# Shaping a nanobody against a bacterial DUF86 protein

Our target is a bacterial protein containing a DUF86 domain.

Target sequence: MDRRLQNLENNIAELRELKAGYSFSDIKRDKKKEWALRYGLLESIQIVIDLSCHLAVHQNLGNAETYSECIQLLGKFDIINQELEDRLVGMAGLRNILVHEYVAVDVERLVEFLDHLDDFTAFANAVSEKFSE

Starting nanobody: QVQLVESGGGLVQAGGSLRLSCAASGYTSGFIRMGWYRQAPGKERELVAGILIRLGITYYADSVKGRFTISRDNAKNTVYLQMNSLKPEDTAVYYCAATNDGGTGAEYWGQGTQVTVSS

A model of the two together, with the target as the first chain:
């Protein structure tokens, strides 16, 4: 299994435990849980971007000048479906804010985002076949 | 081409409220973020609030959290900034901005609207 895919799977598992075990109040009260949430989301989105750009190059899908264009090429070639492409492009925007305007996104909004972890699993499943050859 | 047009600025007493609007026209279907920045005299332009359009996630500068609310009319490519409990420190030119890529993509800016909060 590709190391990046393994790291994504591990991150998703940790984020699911965080979602299952704690309320927003629990996470807000505990700086370690907030760090885990913010970094876990940031790293997971970055892995999606890295794998998307890697595939765009190695599958000769086209030129991508931005992170979102890497993801869009995967959708264009039906590696991921259009609904997933749309949400993952949105995540590239979230990654940008988490990196550059770290404090602007409240932890409450990020806890709500934990309801969308299946998007990461769907991405991992869709691209894993491209790495088994 | 894309145009962003702000409205709703003006003069208001401290503790008062204003609602800013930004109407986007042209090719807007690629927008990933829309939001508001402000620039006071002698200061750098700073984030006020924004919305990640595809995800619906809002974000705010610390200085305005709890006082300002960003919202979007999905049908009209219009964002609003409800500004409550205004302070003299909020005096600035407020700019609407939009970005059509999540990383290094182009940014679009409105002309700005003046907000002046007197004590």
């Amino acid at each position: 299994m590709d190391r990046r895919l393994q790291n994504l799977e591990n991150n998703i598992a940790e984020l699911r435990e965080l979602k299952a075990g704690y309320s927003f109040s629990d996470i807000k009260r505990d700086k370690k849980k907030e760090w885990a949430l913010r970094y876990g989301l940031l790293e997971s989105i970055q892995i999606v971007i890295d794998l998307s750009c890697h595939l765009a190059v190695h599958q000769n899908l086209g030129n991508a000048e931005t992170y979102s264009e890497c993801i869009q090429l995967l959708g264009k070639f039906d590696i991921i479906n259009q609904e997933l492409e749309d949400r993952l492009v949105g995540m590239a925007g979230l990654r940008n804010i988490l990196v550059h305007e770290y404090v602007a996104v409240d932890v409450e909004r990020l806890v709500e985002f934990l309801d969308h972890l299946d998007d990461f699993t769907a991405f991992a499943n869709a691209v894993s076949e491209k790495f088994s050859e | 081409q894309v145009q962003l047009v702000e409205s709703g600025g003006g003069l208001v007493q401290a503790g008062g409220s204003l609602r800013l609007s930004c109407a986007a026209s042209g090719y807007t279907s690629g927008f990933i973020r829309m939001g508001w920045y402000r620039q006071a005299p002698g200061k750098e332009r700073e984030l006020v609030a924004g919305i990640l359009i595809r995800l619906g996630i809002t974000y705010y500068a610390d200085s305005v959290k709890g006082r300002f609310t960003i919202s979007r009319d999905n049908a009209k490519n219009t964002v609003y900034l409800q500004m409550n409990s205004l302070k003299p420190e909020d005096t600035a030119v407020y700019y609407c901005a939009a970005t059509n890529d999540g990383g290094t993509g182009a940014e679009y800016w409105g002309q700005g609207t003046q907000v002046t909060v007197s004590s």

We number sequentially along each chain, without an antibody numbering scheme. The site is largely helical: target V89, G90, G93, L94 and I97 form a nonpolar strip, flanked by polar D86, N96 and R109 and by loops carrying T66 and V103 to D106.

Every structure and outcome here is computed, with no laboratory measurement behind it. Each step modifies the template, our best design so far, and is compared with it.

## 1. R33Y and I57E

In short, R33Y with I57E sends predicted binding sharply downward. In the template, binder R33 rests on target I97, and binder I57 on target R109. Glutamate might seem a natural partner for that arginine, but no reliable complex emerges to show a pairing.

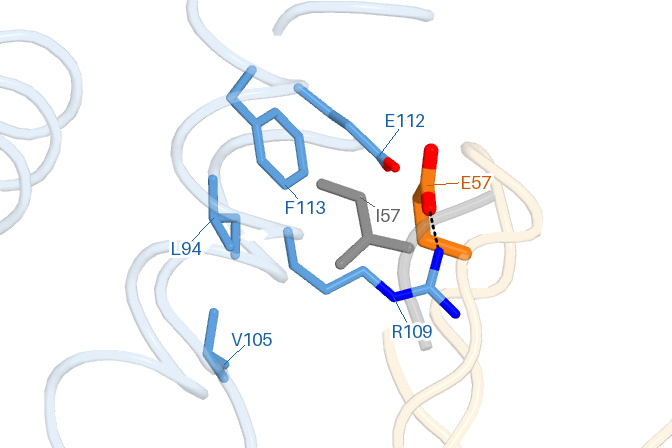
Binder I57E near target L94, V105 and R109, with the old side chain gray, the new one orange and target residues blue. Each close-up shows one of several predicted models, with close polar atoms joined by dashes; a bond that most other predictions lack is treated as absent in the text.

## 2. R33V, L52Y and L55R

With R33V, L52Y and L55R, predicted affinity falls steeply, and the binder's placement becomes uncertain. The two CDR2 leucines normally cover target G90, G93, L94 and F113. A bulky ring and a positive charge plausibly suit that nonpolar patch poorly.

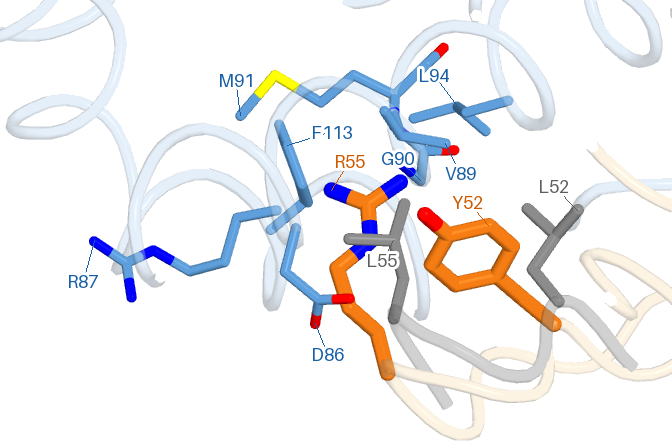
L52Y and L55R, overlaid on the earlier pose, near target G90, L94 and F113.

## 3. R33Q and L52M

As for R33Q with L52M, this binder is predicted to hold far more loosely. Methionine keeps position 52 greasy, yet we get no trustworthy pose. Leucine's branched shape may matter over target G93 and L94, although R33Q could also be responsible.

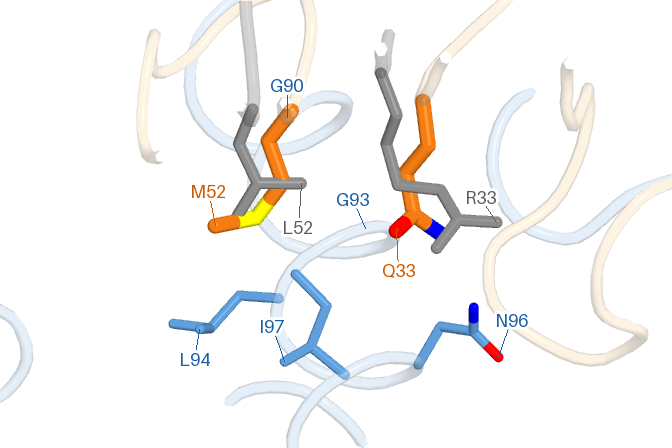
L52M and R33Q near target G93, L94 and I97.

## 4. R54L, L55A and G102P

Predicted binding after R54L, L55A and G102P is far worse than the template's, with no dependable pose. Together they remove a salt bridge to target D86, shorten the side chain covering target L94, and stiffen CDR3. We cannot separate those effects.

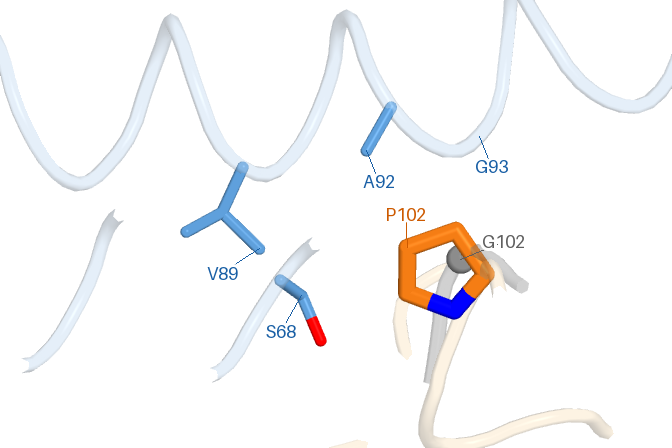
G102P, overlaid on the earlier pose, near target S68, A92 and G93.

## 5. L52K and G103A

For L52K with G103A, the binding prediction points steeply down. Lysine brings charge to the position facing target L94, while alanine enlarges a glycine that grazes target N96. Either could interfere, but the modelled complex is too uncertain to tell.

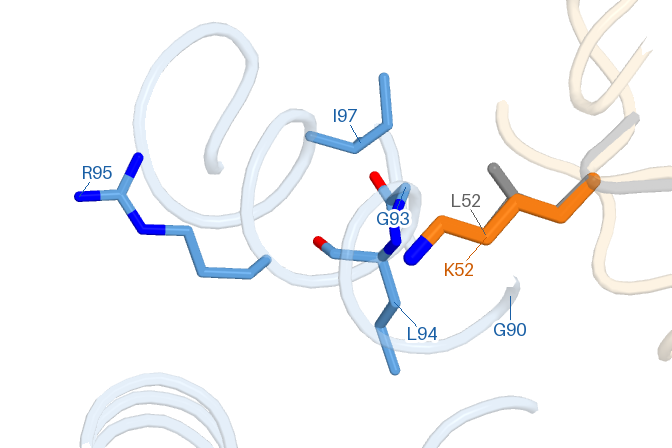
L52K, overlaid on the earlier pose, near target G93, L94 and I97.

## 6. R33N, D101Q and G105S

With R33N, D101Q and G105S, predicted affinity rises, and this becomes our template. Binder N33 only brushes target I97, where arginine sat firmly. Binder Q101 touches target T66 as aspartate did, and position 105 still has no lasting contact. The contacts leave the gain unexplained.

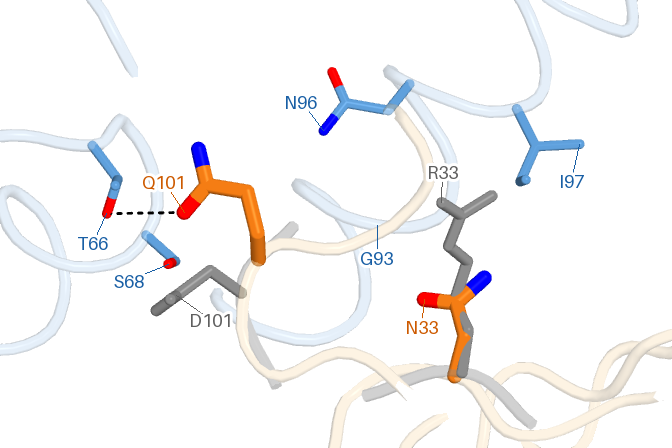
D101Q and R33N near target T66, S68 and I97.

## 7. N33S, Y59F and T104M

Given N33S, Y59F and T104M, the binder is expected to hold more loosely. Binder M104 reaches target H100, Y102 and V103, but S33 loses touch. Binder F59, lacking tyrosine's hydroxyl, keeps target I97 while trading A104 and V105 for V103. Binder R54 also leaves target V89 and G90. The new packing apparently fails to repay the losses.

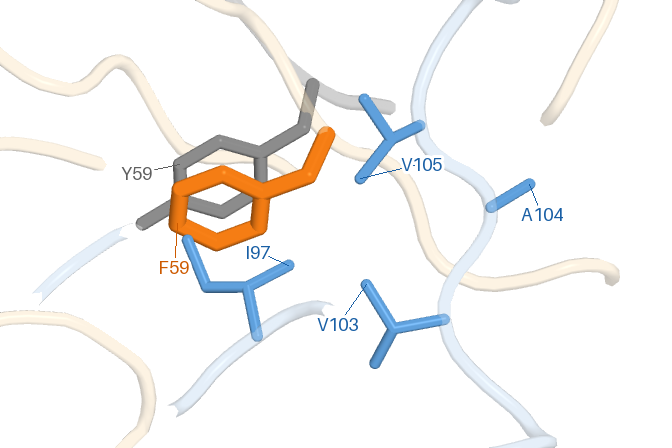
Y59F near target I97, V103, A104 and V105.

## 8. L52F and Y59D

After L52F and Y59D, modelled binding is much worse than the template's, and no convincing pose forms. Phenylalanine may crowd target G93 and L94, while aspartate offers little to target I97 and V105, where the tyrosine ring lay.

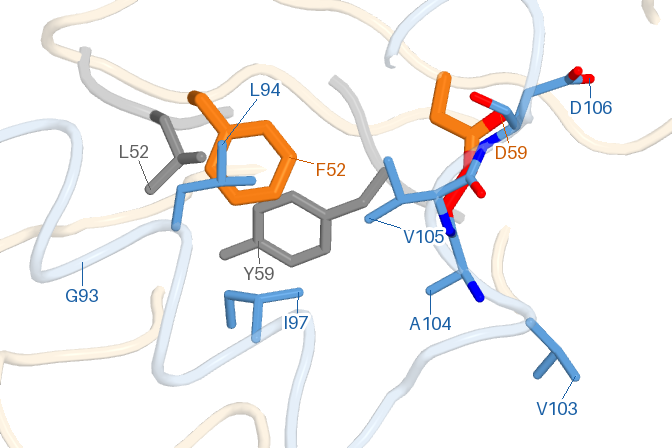
Y59D and L52F near target G93, L94, I97 and V105.

## 9. R54M, L55M and G102H

The verdict on R54M, L55M and G102H is a large drop in predicted binding. In this template, binder L55 nestles against target G90, M91, L94 and F113, and the backbone of binder G102 hydrogen-bonds to target N96. Either fit might be disturbed, but no clear pose tells us which.

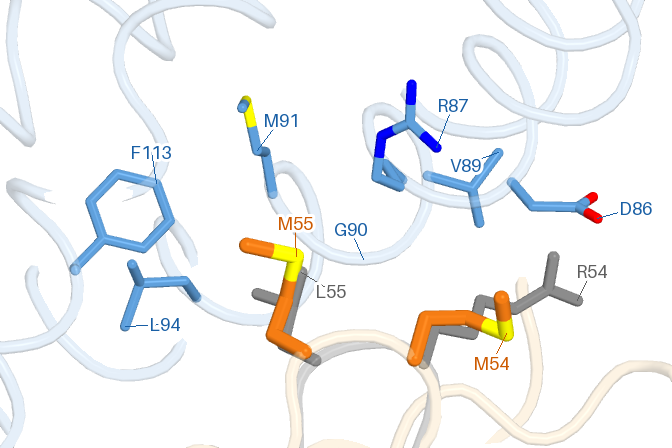
L55M and R54M near target D86, G90, L94 and F113.

## 10. I32Q and R54L

With I32Q and R54L, expected affinity climbs, and we carry both forward. Binder position 32, in CDR1, shifts from target V89 to G93, and its new amide hydrogen-bonds to target N96. Binder L54 gives up the salt bridge to target D86 but still covers V89 and G90.

Elsewhere, binder L52 gains target I97, the binder G103 backbone bonds to target N96, and binder L55 loses target M91 and F113. R54L also appeared in step 4, so its companions evidently matter.

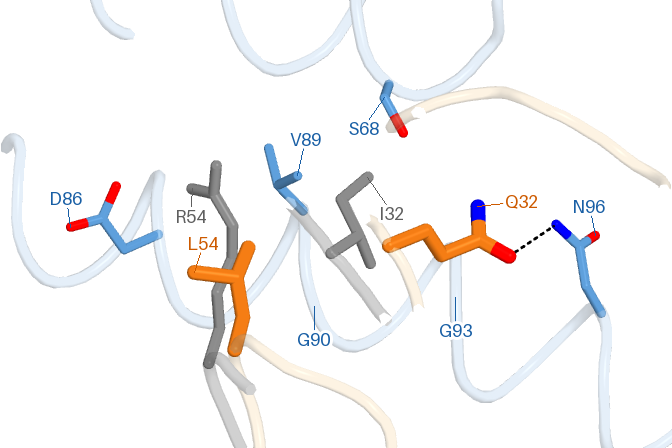
R54L and I32Q near target D86, V89, G90 and N96.

## 11. Q32L and G102D

Turning to Q32L with G102D, we get a far looser predicted grip. Binder D102 forms new hydrogen bonds to the backbone of target Y67 and S68. But binder L32 cannot hydrogen-bond to target N96, binder G103 loses its bond there too, and binder L52 leaves target I97. The new bonds seem a poor exchange.

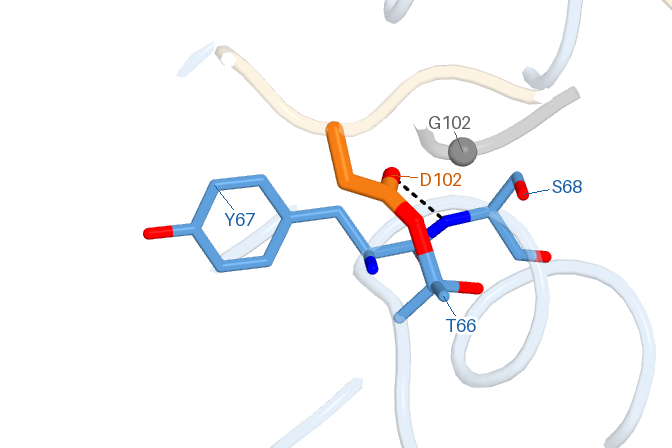
G102D near target T66, Y67 and S68.

## 12. Q32H, N33F and Y59R

Computed binding after Q32H, N33F and Y59R is far below the template's. We replace the amide that meets target N96, add bulk near target I97, and put charge where tyrosine covered target valines. Without a credible pose, these remain suspects only.

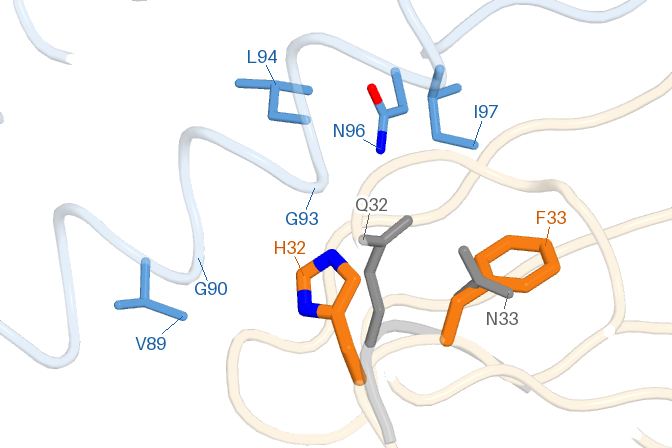
Q32H and N33F, overlaid on the earlier pose, near target G93, N96 and I97.

## 13. Q32I and Q101E

In brief, Q32I with Q101E moves predicted binding downward. Binder I32 returns to target V89, and position 101 moves from that valine to target T66. As in step 11, the bonds to target N96 and binder L52's contact with target I97 vanish, suggesting that glutamine at 32 supports this arrangement.

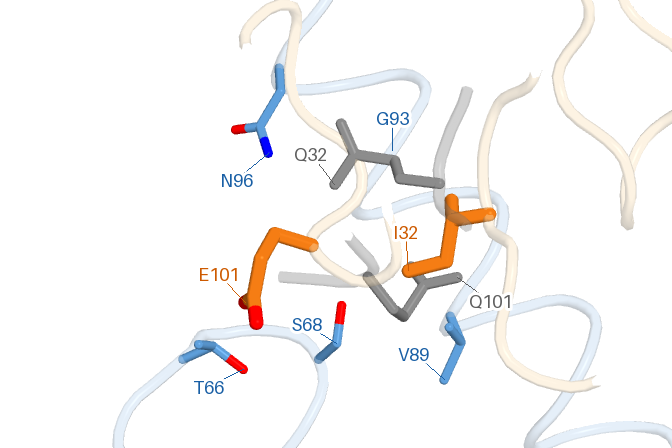
Q32I and Q101E near target T66, V89 and N96.

## 14. N100R and T104E

With N100R and T104E, modelled affinity increases, giving us a new template. Neither old CDR3 residue had a persistent contact. Now binder R100 skims target T66, the binder E104 backbone hydrogen-bonds to target N96, and binder Q101 bonds to target S68. Neither new charge forms a salt bridge with the target, so the benefit may lie in how the loop sits.

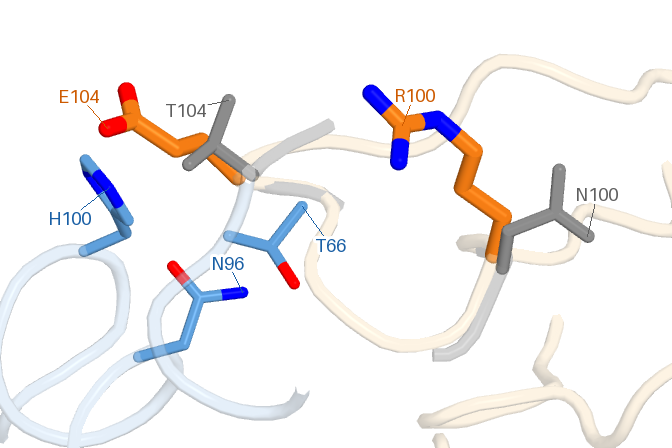
T104E and N100R near target T66, N96 and H100.

## 15. L52D and G102R

As for L52D with G102R, the binder is predicted to grip far less tightly and finds no settled pose. Aspartate would face nonpolar target L94 and I97, while arginine needs much more room than glycine beside target T66 and S68.

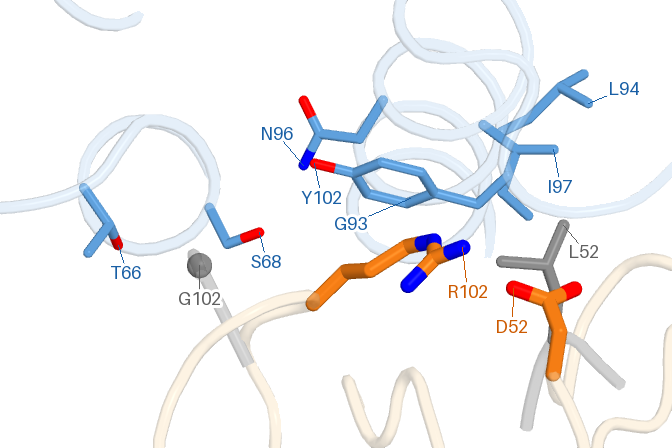
L52D and G102R near target T66, S68, L94 and I97.

## 16. L52V and T58P

Expected binding after L52V and T58P is much poorer than the template's. The shorter binder V52 keeps target G93 and L94 but misses I97, while binder P58 presses on target R109. Binder Q32 and N33 find new hydrogen bonds, yet Q32 and E104 release target N96, and binder Q101 releases target S68. The interface appears to shift unfavorably.

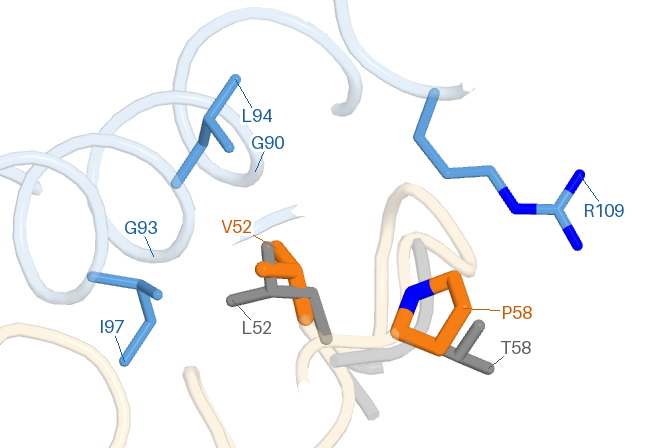
L52V and T58P near target G93, L94, I97 and R109.

## 17. R100D and G103S

For R100D with G103S, predicted binding heads sharply down. Binder D100 drifts from target T66, which S103 now just brushes, and positions 103 and 104 both lose their backbone bonds to target N96. Glycine may permit a loop shape that serine resists, though the charge reversal could contribute.

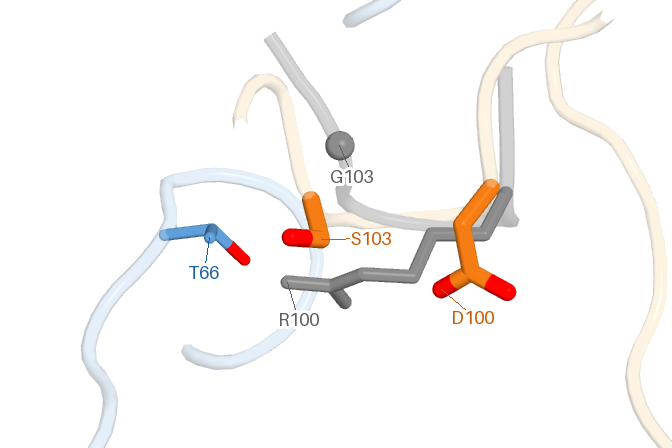
G103S and R100D near target T66, with the old binder overlaid on the new pose.

## What this target wants

The best design comes from step 14 and carries I32Q, R33N, R54L, N100R, D101Q, T104E and G105S. Its interface is confidently modelled, and its predicted binding is far better than at the start.

Final sequence: QVQLVESGGGLVQAGGSLRLSCAASGYTSGFQNMGWYRQAPGKERELVAGILILLGITYYADSVKGRFTISRDNAKNTVYLQMNSLKPEDTAVYYCAATRQGGESAEYWGQGTQVTVSS

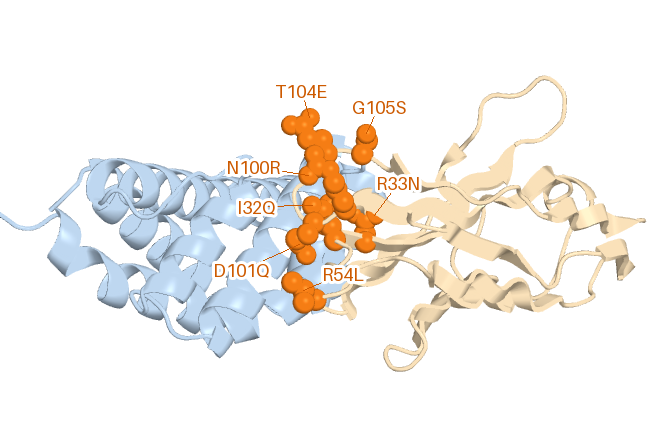
The final complex, with the target pale blue, the binder pale orange and changed side chains as orange spheres.

The predictions favor leucines at binder positions 52, 54 and 55, covering the target's nonpolar strip, with I57 against target L94 and R109, and Y59 over target I97, A104 and V105. The framework holds the edge: binder L47 meets target E101, binder Y60 pairs backbones with target A104, and binder K65 forms a salt bridge with target D106.

They also favor hydrogen bonds to target N96, from binder Q32 and the backbones of G103 and E104, along with binder Q101 reaching target S68.

They discourage replacing binder L52, L55 or Y59, putting a greasy side chain at 32, or enlarging the glycines at 102 and 103. Because every replacement came with others, these are patterns across combinations. Above all, the predictions argue against adding contacts at the expense of the bonds to target N96.